# Editing a minibinder against a Flavonifractor PqqD family protein

The binder covers the face and exposed edge of a small β-sheet, along with the neighboring helices, on a PqqD family protein from an unclassified Flavonifractor. Every structure and binding effect described here comes from computation, not measurement.

Target sequence, possibly one domain of the protein: MKIKAGLLSHKVGDQYVTVASGEAGDVFCGMLRSNETVMEMLRMLEQETTEEQLVDGLFAKYDAPRDTIAAHVHRILEQLRATGLLDE

Starting binder, 94 residues: DLFEELSARFRSLKGFGYEYSARARVGGYELEEIVYFDPIAALAWVRANRAPRSKEEVKLFLRILARALGLSEEEVEDLVRDVADRYWELKAAQ

Predicted complex (target, then binder):
Amino acid sequence: MKIKAGLLSHKVGDQYVTVASGEAGDVFCGMLRSNETVMEMLRMLEQETTEEQLVDGLFAKYDAPRDTIAAHVHRILEQLRATGLLDE
Amino acid sequence: DLFEELSARFRSLKGFGYEYSARARVGGYELEEIVYFDPIAALAWVRANRAPRSKEEVKLFLRILARALGLSEEEVEDLVRDVADRYWELKAAQ
């Protein structure tokens, strides 16, 4: 899976705002607000990746149970699918 | 003006997008959901108008979205300054 090209992110305090132009802008006309961990997922999704690879990347960085991270990754991917931004 | 009409319609659309307030932290990992505009309402807005045709129209478009997302005026202007040129470049390249 991979995120569509054309996302532009801007840091606002401890969060990020992401807007869609180019290819992404053709399917999503809005803005996303997210934290650092979701932004890290978006950065990893710039290359072809798997749900397991996303979980592995976050688990290597954070001191949290793997199942907690995996459930969160799954929910975020479902939200990204709903926006039309996720290429599978 | 098309952007002024859309700004007025946009301000009247309460609940535009999905907002989540569920936040938790486990072992330094923040559980947080994406807050975004409703894609259907956003697509209807785009279909009712034309794509931005200039950098100034891009700036107005970004301001409308950022205000709807709840950013302060200072945050809106910082966002526009940071991304408007690149937004326009990517849009114009289509």

At the start, the binder's third strand pairs with the target's edge strand at M31 and R33, while its two helices lie across the sheet.

## Round 1: E30R/V35D/L90F

According to the prediction, E30R/V35D/L90F binds no differently from the starting design, which is kept. In the third strand, R30 gains a backbone hydrogen bond to target N35, while D35 loses valine's pairing with target R33. In the second helix, F90 trades contact with target L8 for A5 and G22. Gains and losses may cancel.

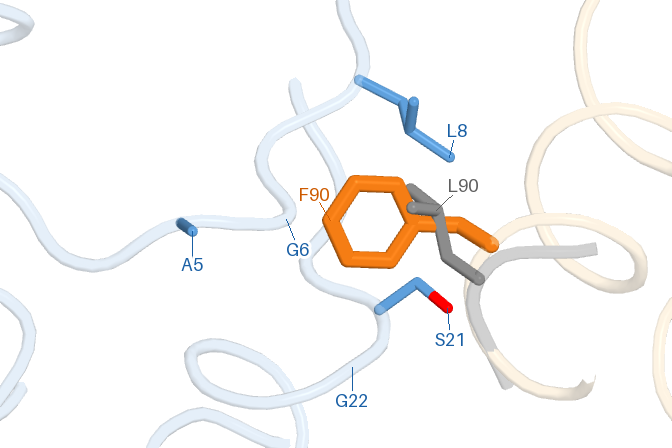
L90F beside target G6, L8, S21 and G22, with the old side chain gray, the new one orange and target residues blue. The close-ups each come from a single predicted structure, whose polar contacts are dashed; only those that persist from model to model count as bonds in the text.

## Round 2: A44S/L71M

For A44S/L71M, the predicted verdict is an equivalent binder, so neither edit is kept. Position 44, in the fourth strand, makes no lasting target contact as either residue. Loop residue L71 rests against target V17, whereas methionine only grazes it, suggesting that this contact contributes little.

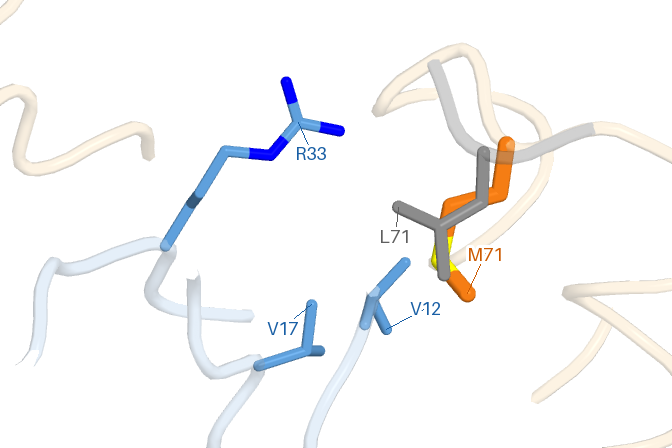
L71M near target V12, V17 and R33.

## Round 3: L31V/Y87R/K91Y

Per the model, L31V/Y87R/K91Y probably impairs recognition severely, and the edits are dropped. No reliable complex emerges. In the starting design, binder L31 touches target H72, and K91 makes a backbone hydrogen bond with target S21. Binder Y87 lies against target L8 and V19 and hydrogen-bonds to the A20 backbone. Arginine may suit that nonpolar patch poorly, though its effect is not isolated.

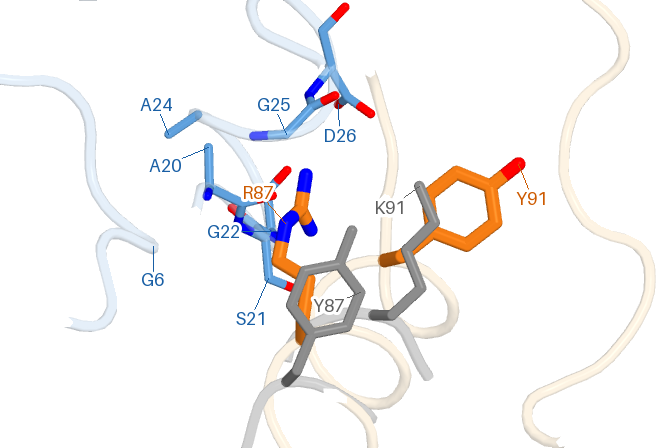
Y87R and K91Y, laid onto the earlier pose, near target A20, S21, G22 and D26.

## Round 4: Y29R/V83G

Taken as a pair, Y29R/V83G appears in the model to disfavor binding strongly and is discarded. Binder Y29 fills a largely hydrophobic pocket lined by target L58, Y62, A64 and I69, and hydrogen-bonds to H72. Arginine would bring a charge into it. Binder V83 only skims the target, but glycine could weaken the second helix. With no dependable pose, either explanation remains possible.

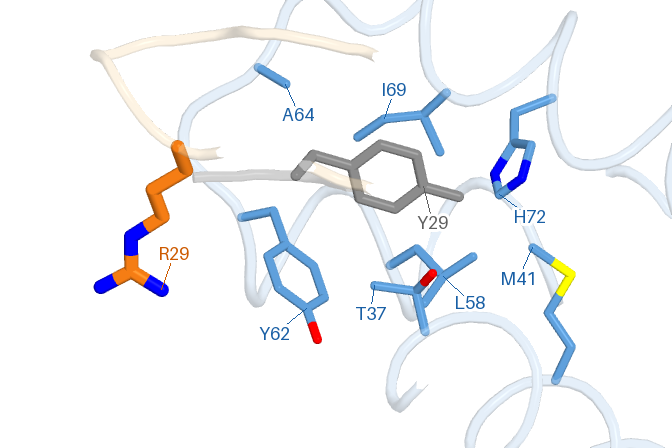
Y29R, laid onto the earlier pose, among target L58, Y62, I69 and H72.

## Round 5: Y29F/E32D

For Y29F/E32D, predicted binding holds steady, and the starting design stays. F29 keeps most of the pocket contacts but lacks the hydrogen bond to target H72. The shorter D32 still touches target N35 but loses glutamate's hydrogen bonds to Q15 and N35. These polar links seem dispensable, and the ring at 29 probably matters more than its hydroxyl.

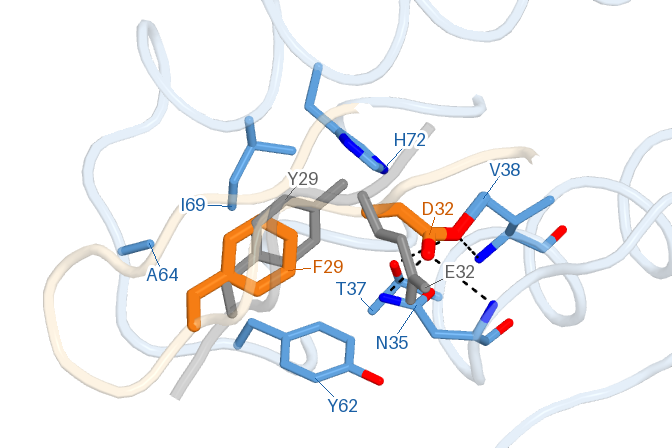
Y29F and E32D beside target N35, Y62, I69 and H72.

## Round 6: V35W/A66R/L90I

V35W/A66R/L90I: a much worse binder by prediction, and not retained. The model cannot place it with confidence. Binder V35 pairs with target R33, and L90 touches target G6, L8 and S21. Binder A66, in the first helix, sits against target M31, where a long, charged arginine may not fit. Any of these edits could contribute.

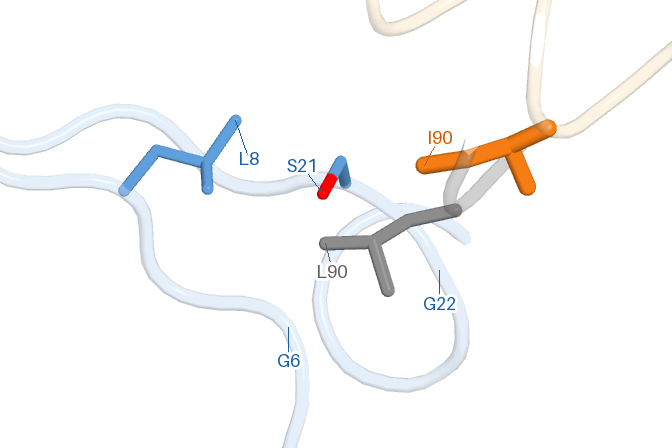
L90I near target G6, L8, S21 and G22.

## Round 7: V46W/Y87L/L90N

According to the prediction, V46W/Y87L/L90N binds far worse than the best design so far and is set aside. There is no trustworthy pose. Binder V46 only brushes target C29, but Y87 and L90 both cover target L8. Leucine lacks tyrosine's hydroxyl and asparagine is polar, so the helix may lose both a hydrogen bond and nonpolar cover.

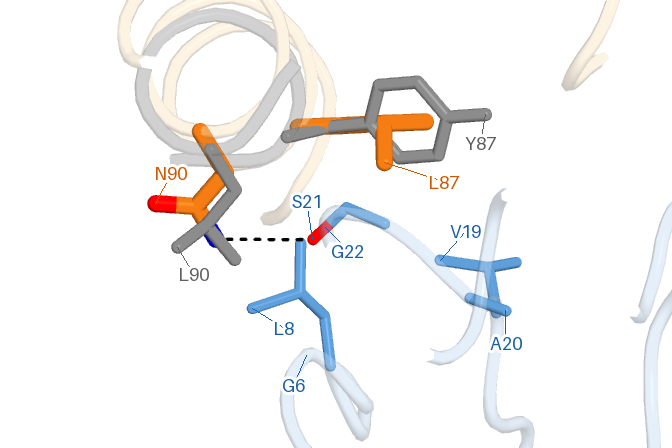
Y87L and L90N near target L8, V19, A20 and S21.

## Round 8: A66D/L79K/L90F

For A66D/L79K/L90F, the predicted verdict is a badly impaired binder, so nothing carries forward. No credible complex is found. Binder A66 and L79 both touch target M31, and L79 also meets target H10 and V17. Since L90F is tolerated in round 1, the charges introduced on this hydrophobic face are the likelier cause.

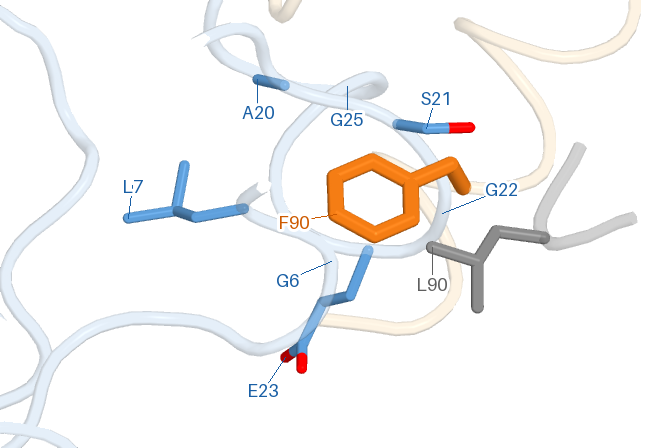
L90F, laid onto the earlier pose, near target G6, A20, S21 and G22.

## Round 9: E30D/E75M/Q94N

Per the model, E30D/E75M/Q94N probably leaves recognition intact, and the starting design remains. Binder position 30 stays marginal, and M75 touches target V12 as glutamate does. At the C-terminus, N94 preserves glutamine's hydrogen bonds to target G22 and D26. The shorter amide seems to do the same job.

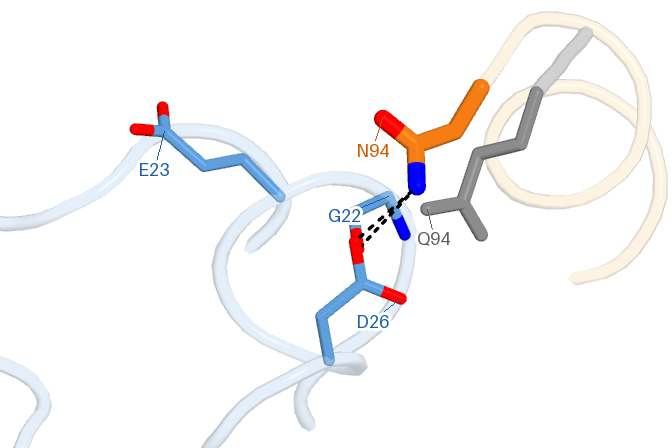
Q94N beside target G22, E23 and D26.

## Round 10: R86I/Y87N

Taken together, R86I/Y87N appears in the model to disfavor binding heavily and is rejected. The variant has no reliable placement. Both original residues touch target L8, and asparagine is probably too small to span L8, V19 and A20 as tyrosine does. Every variant replacing binder Y87 fares very poorly in the predictions, although each carries other edits.

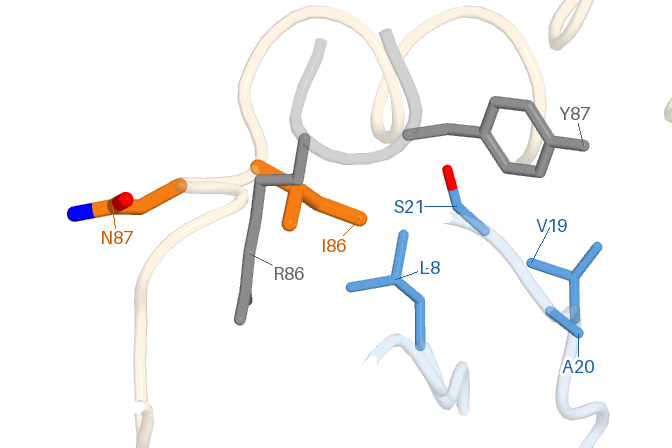
Y87N and R86I, laid onto the earlier pose, near target L8, V19, A20 and S21.

## Round 11: Y20F/V35I

For Y20F/V35I, computed binding is essentially unchanged, and the edits are not kept. Binder position 20, in the second strand, has no stable target contact before or after. I35 retains the backbone pairing with target R33, plausibly because isoleucine, like valine, is β-branched and suits a strand.

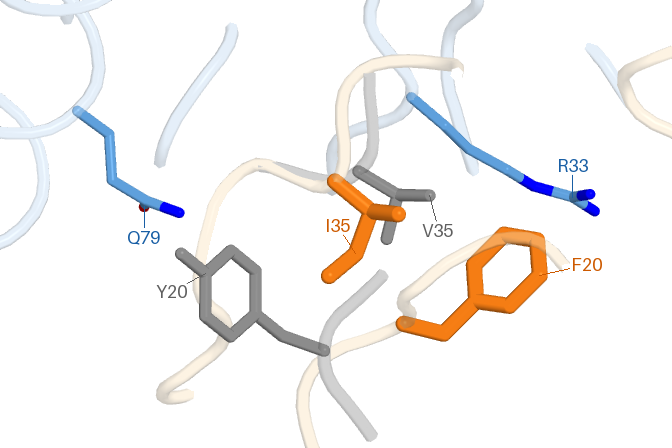
V35I and Y20F with target R33 and Q79.

## Round 12: E30L/Y36F/L62F

E30L/Y36F/L62F: a far worse predicted binder, and not carried forward. The pose shifts. F36 loses tyrosine's contacts with target L32 and T83, and binder Y29 slips away from target T37 and L58. L30 remains peripheral, while F62 adds target M31 to leucine's contact with V19. That larger ring may displace the binder, but the edits are not separated.

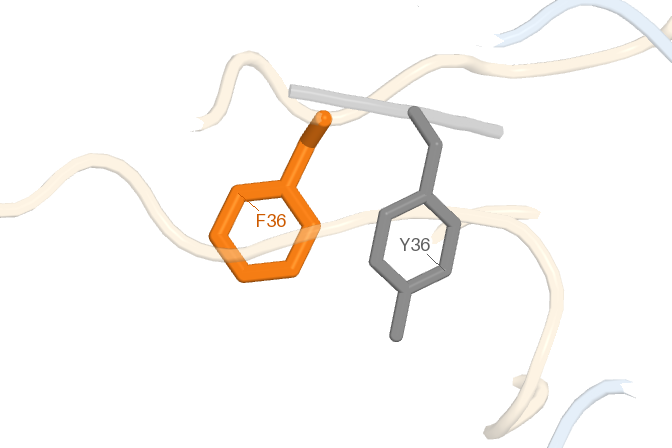
Y36F, with the old binder laid onto the new pose and no target residue close enough to draw.

## Round 13: V26Y/E75L/D82M

According to the prediction, V26Y/E75L/D82M binds much worse than the best design so far and is dropped. No convincing pose results. Tyrosine may crowd target P65 and T68, which binder V26 touches. M82 gives up aspartate's hydrogen bond to target H10, and L75 replaces the glutamate against target V12. These contacts do not single out a cause.

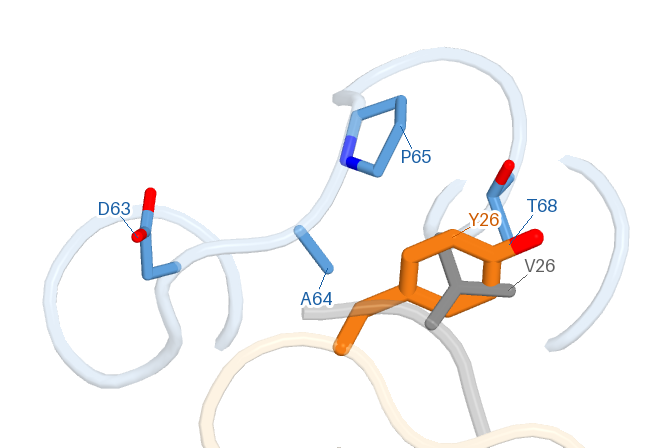
V26Y near target D63, A64, P65 and T68.

## Round 14: A41D/L43I/A44S

For A41D/L43I/A44S, the predicted verdict is a greatly improved binder, and it becomes the best design so far. None of these positions previously holds a steady target contact, but the pose shifts. Loop residue D41 now hydrogen-bonds to target H72 and forms a salt bridge with R75. I43 settles against target L32, I76 and Q79.

Binder S44 and A42 pair through their backbones with target R33 and N35, so the fourth strand takes over the edge from the third. Binder V26, G27 and Y29 give up contacts. A44S brings no gain in round 2, which suggests that the new arrangement needs D41, I43 or both.

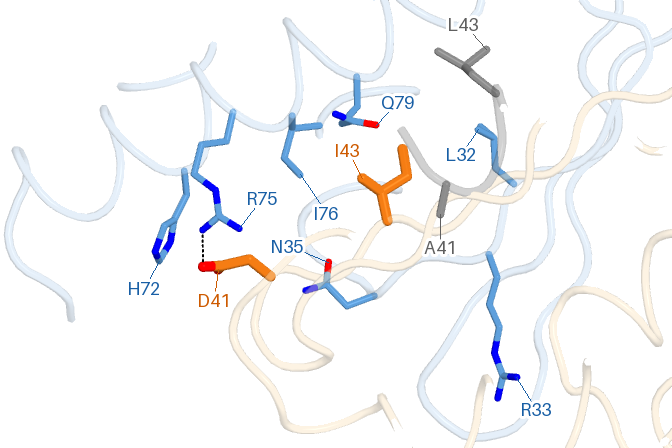
L43I and A41D, with the old binder laid onto the new pose, near target L32, H72, R75 and I76.

## Round 15: E19Q/L69F/L79F

Per the model, E19Q/L69F/L79F probably impairs recognition, so the round 14 design stays. Q19 loses a faint contact with target Q79. F69 keeps leucine's contacts with target M31, L32 and R33 but loses the backbone hydrogen bond to R33, while F79 additionally reaches target V19. The pose moves and binder D41 leaves target H72, perhaps because the rings are too bulky for the sheet face.

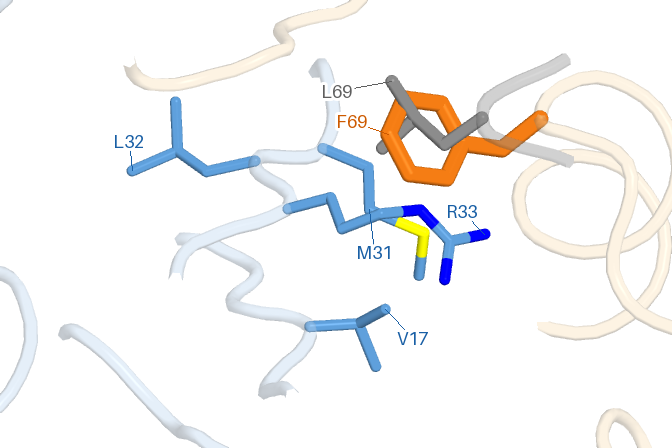
L69F beside target V17, M31, L32 and R33.

## Round 16: F37E/A42S

Taken as a pair, F37E/A42S appears in the model to favor binding and becomes the best design so far. E37 gives up phenylalanine's contact with target Q79, and S42 keeps the backbone pairing with target N35. Nearby, binder Y36 gains contacts with target R75 and I76, and binder R47 with target T83. The benefit may be indirect, since neither edited residue adds a contact.

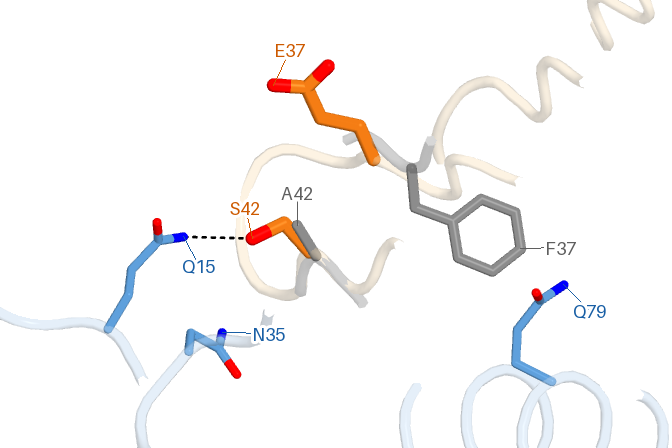
A42S and F37E with target Q15, N35 and Q79.

## Round 17: D41H/L62Y/L79S

For D41H/L62Y/L79S, predicted binding is lower, and the round 16 design stands. H41 adds contacts with target T37 and V38 but lacks aspartate's hydrogen bond to target H72, and binder D38 loses its own bond to H72. Y62 extends from target V19 to M31. The small, polar S79 touches only V19, abandoning leucine's contacts with target H10, V17 and M31. Both the lost hydrogen bonds and the thinner packing could matter.

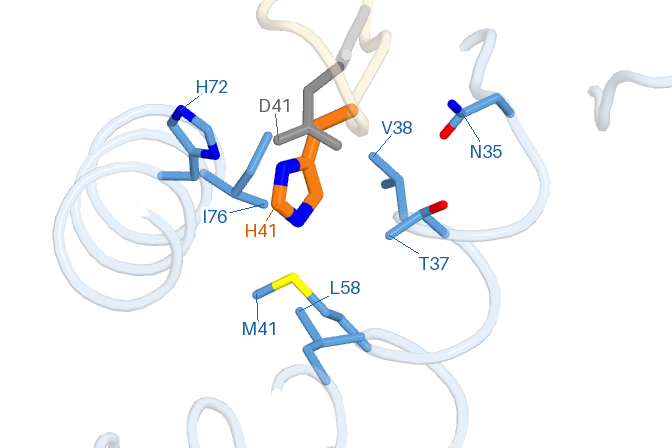
D41H among target T37, V38, H72 and I76.

## Round 18: Y36M/D82A/R86N

Y36M/D82A/R86N: no appreciable change in predicted binding, so the edits are not adopted. M36 keeps contact with target R75 and Q79 but not I76, and N86 touches target L8 as arginine does. A82 loses the hydrogen bond to target H10, while binder D78 gains one, which may compensate.

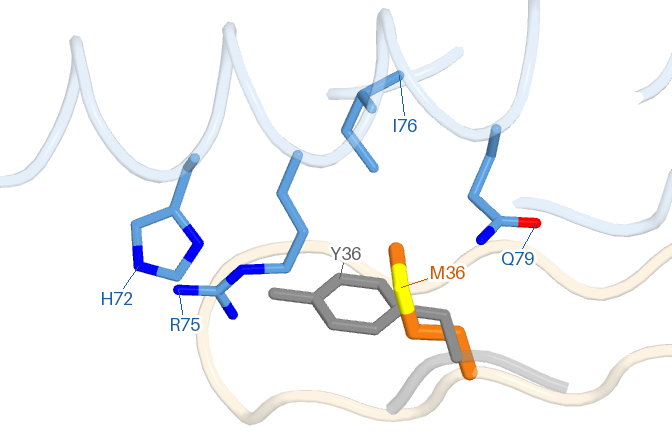
Y36M beside target H72, R75, I76 and Q79.

## What the target wants from a binder

The best design overall comes from round 16 and carries F37E/A41D/A42S/L43I/A44S. It is predicted to bind far better than the start, with a confidently modelled interface.

Final sequence: DLFEELSARFRSLKGFGYEYSARARVGGYELEEIVYEDPIDSISWVRANRAPRSKEEVKLFLRILARALGLSEEEVEDLVRDVADRYWELKAAQ

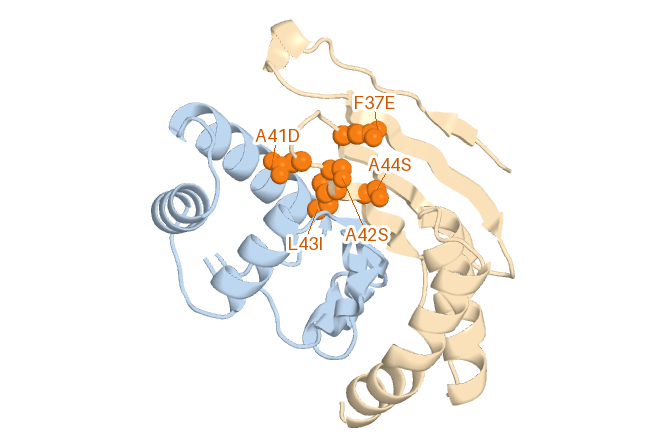
The final complex, with the target pale blue, the binder pale orange and side chains that differ from the start as orange spheres.

The predictions favor a strand paired along the target's edge, with binder S42, S44, V46 and A48 bonded to the backbones of target N35, R33, M31 and C29. Beside it, they favor an aspartate at 41 hydrogen-bonding to target H72 and a branched hydrophobic residue at 43 against target L32 and I76. Binder W45 and R47 extend this surface to target F28 and T83, though neither is varied.

On the sheet face around target V17, V19 and M31, the predictions favor alanine at binder 66 and leucine at 62, 69 and 79. They also favor keeping binder Y87 over target V19 and S21. Binder positions 36, 82, 86 and 94 accept some substitutions. Charges at 66 or 79, serine at 79, aromatic rings at 62, 69 or 79, and replacement of Y87 are best avoided. Each occurs only in variants predicted to bind worse, though always alongside other edits.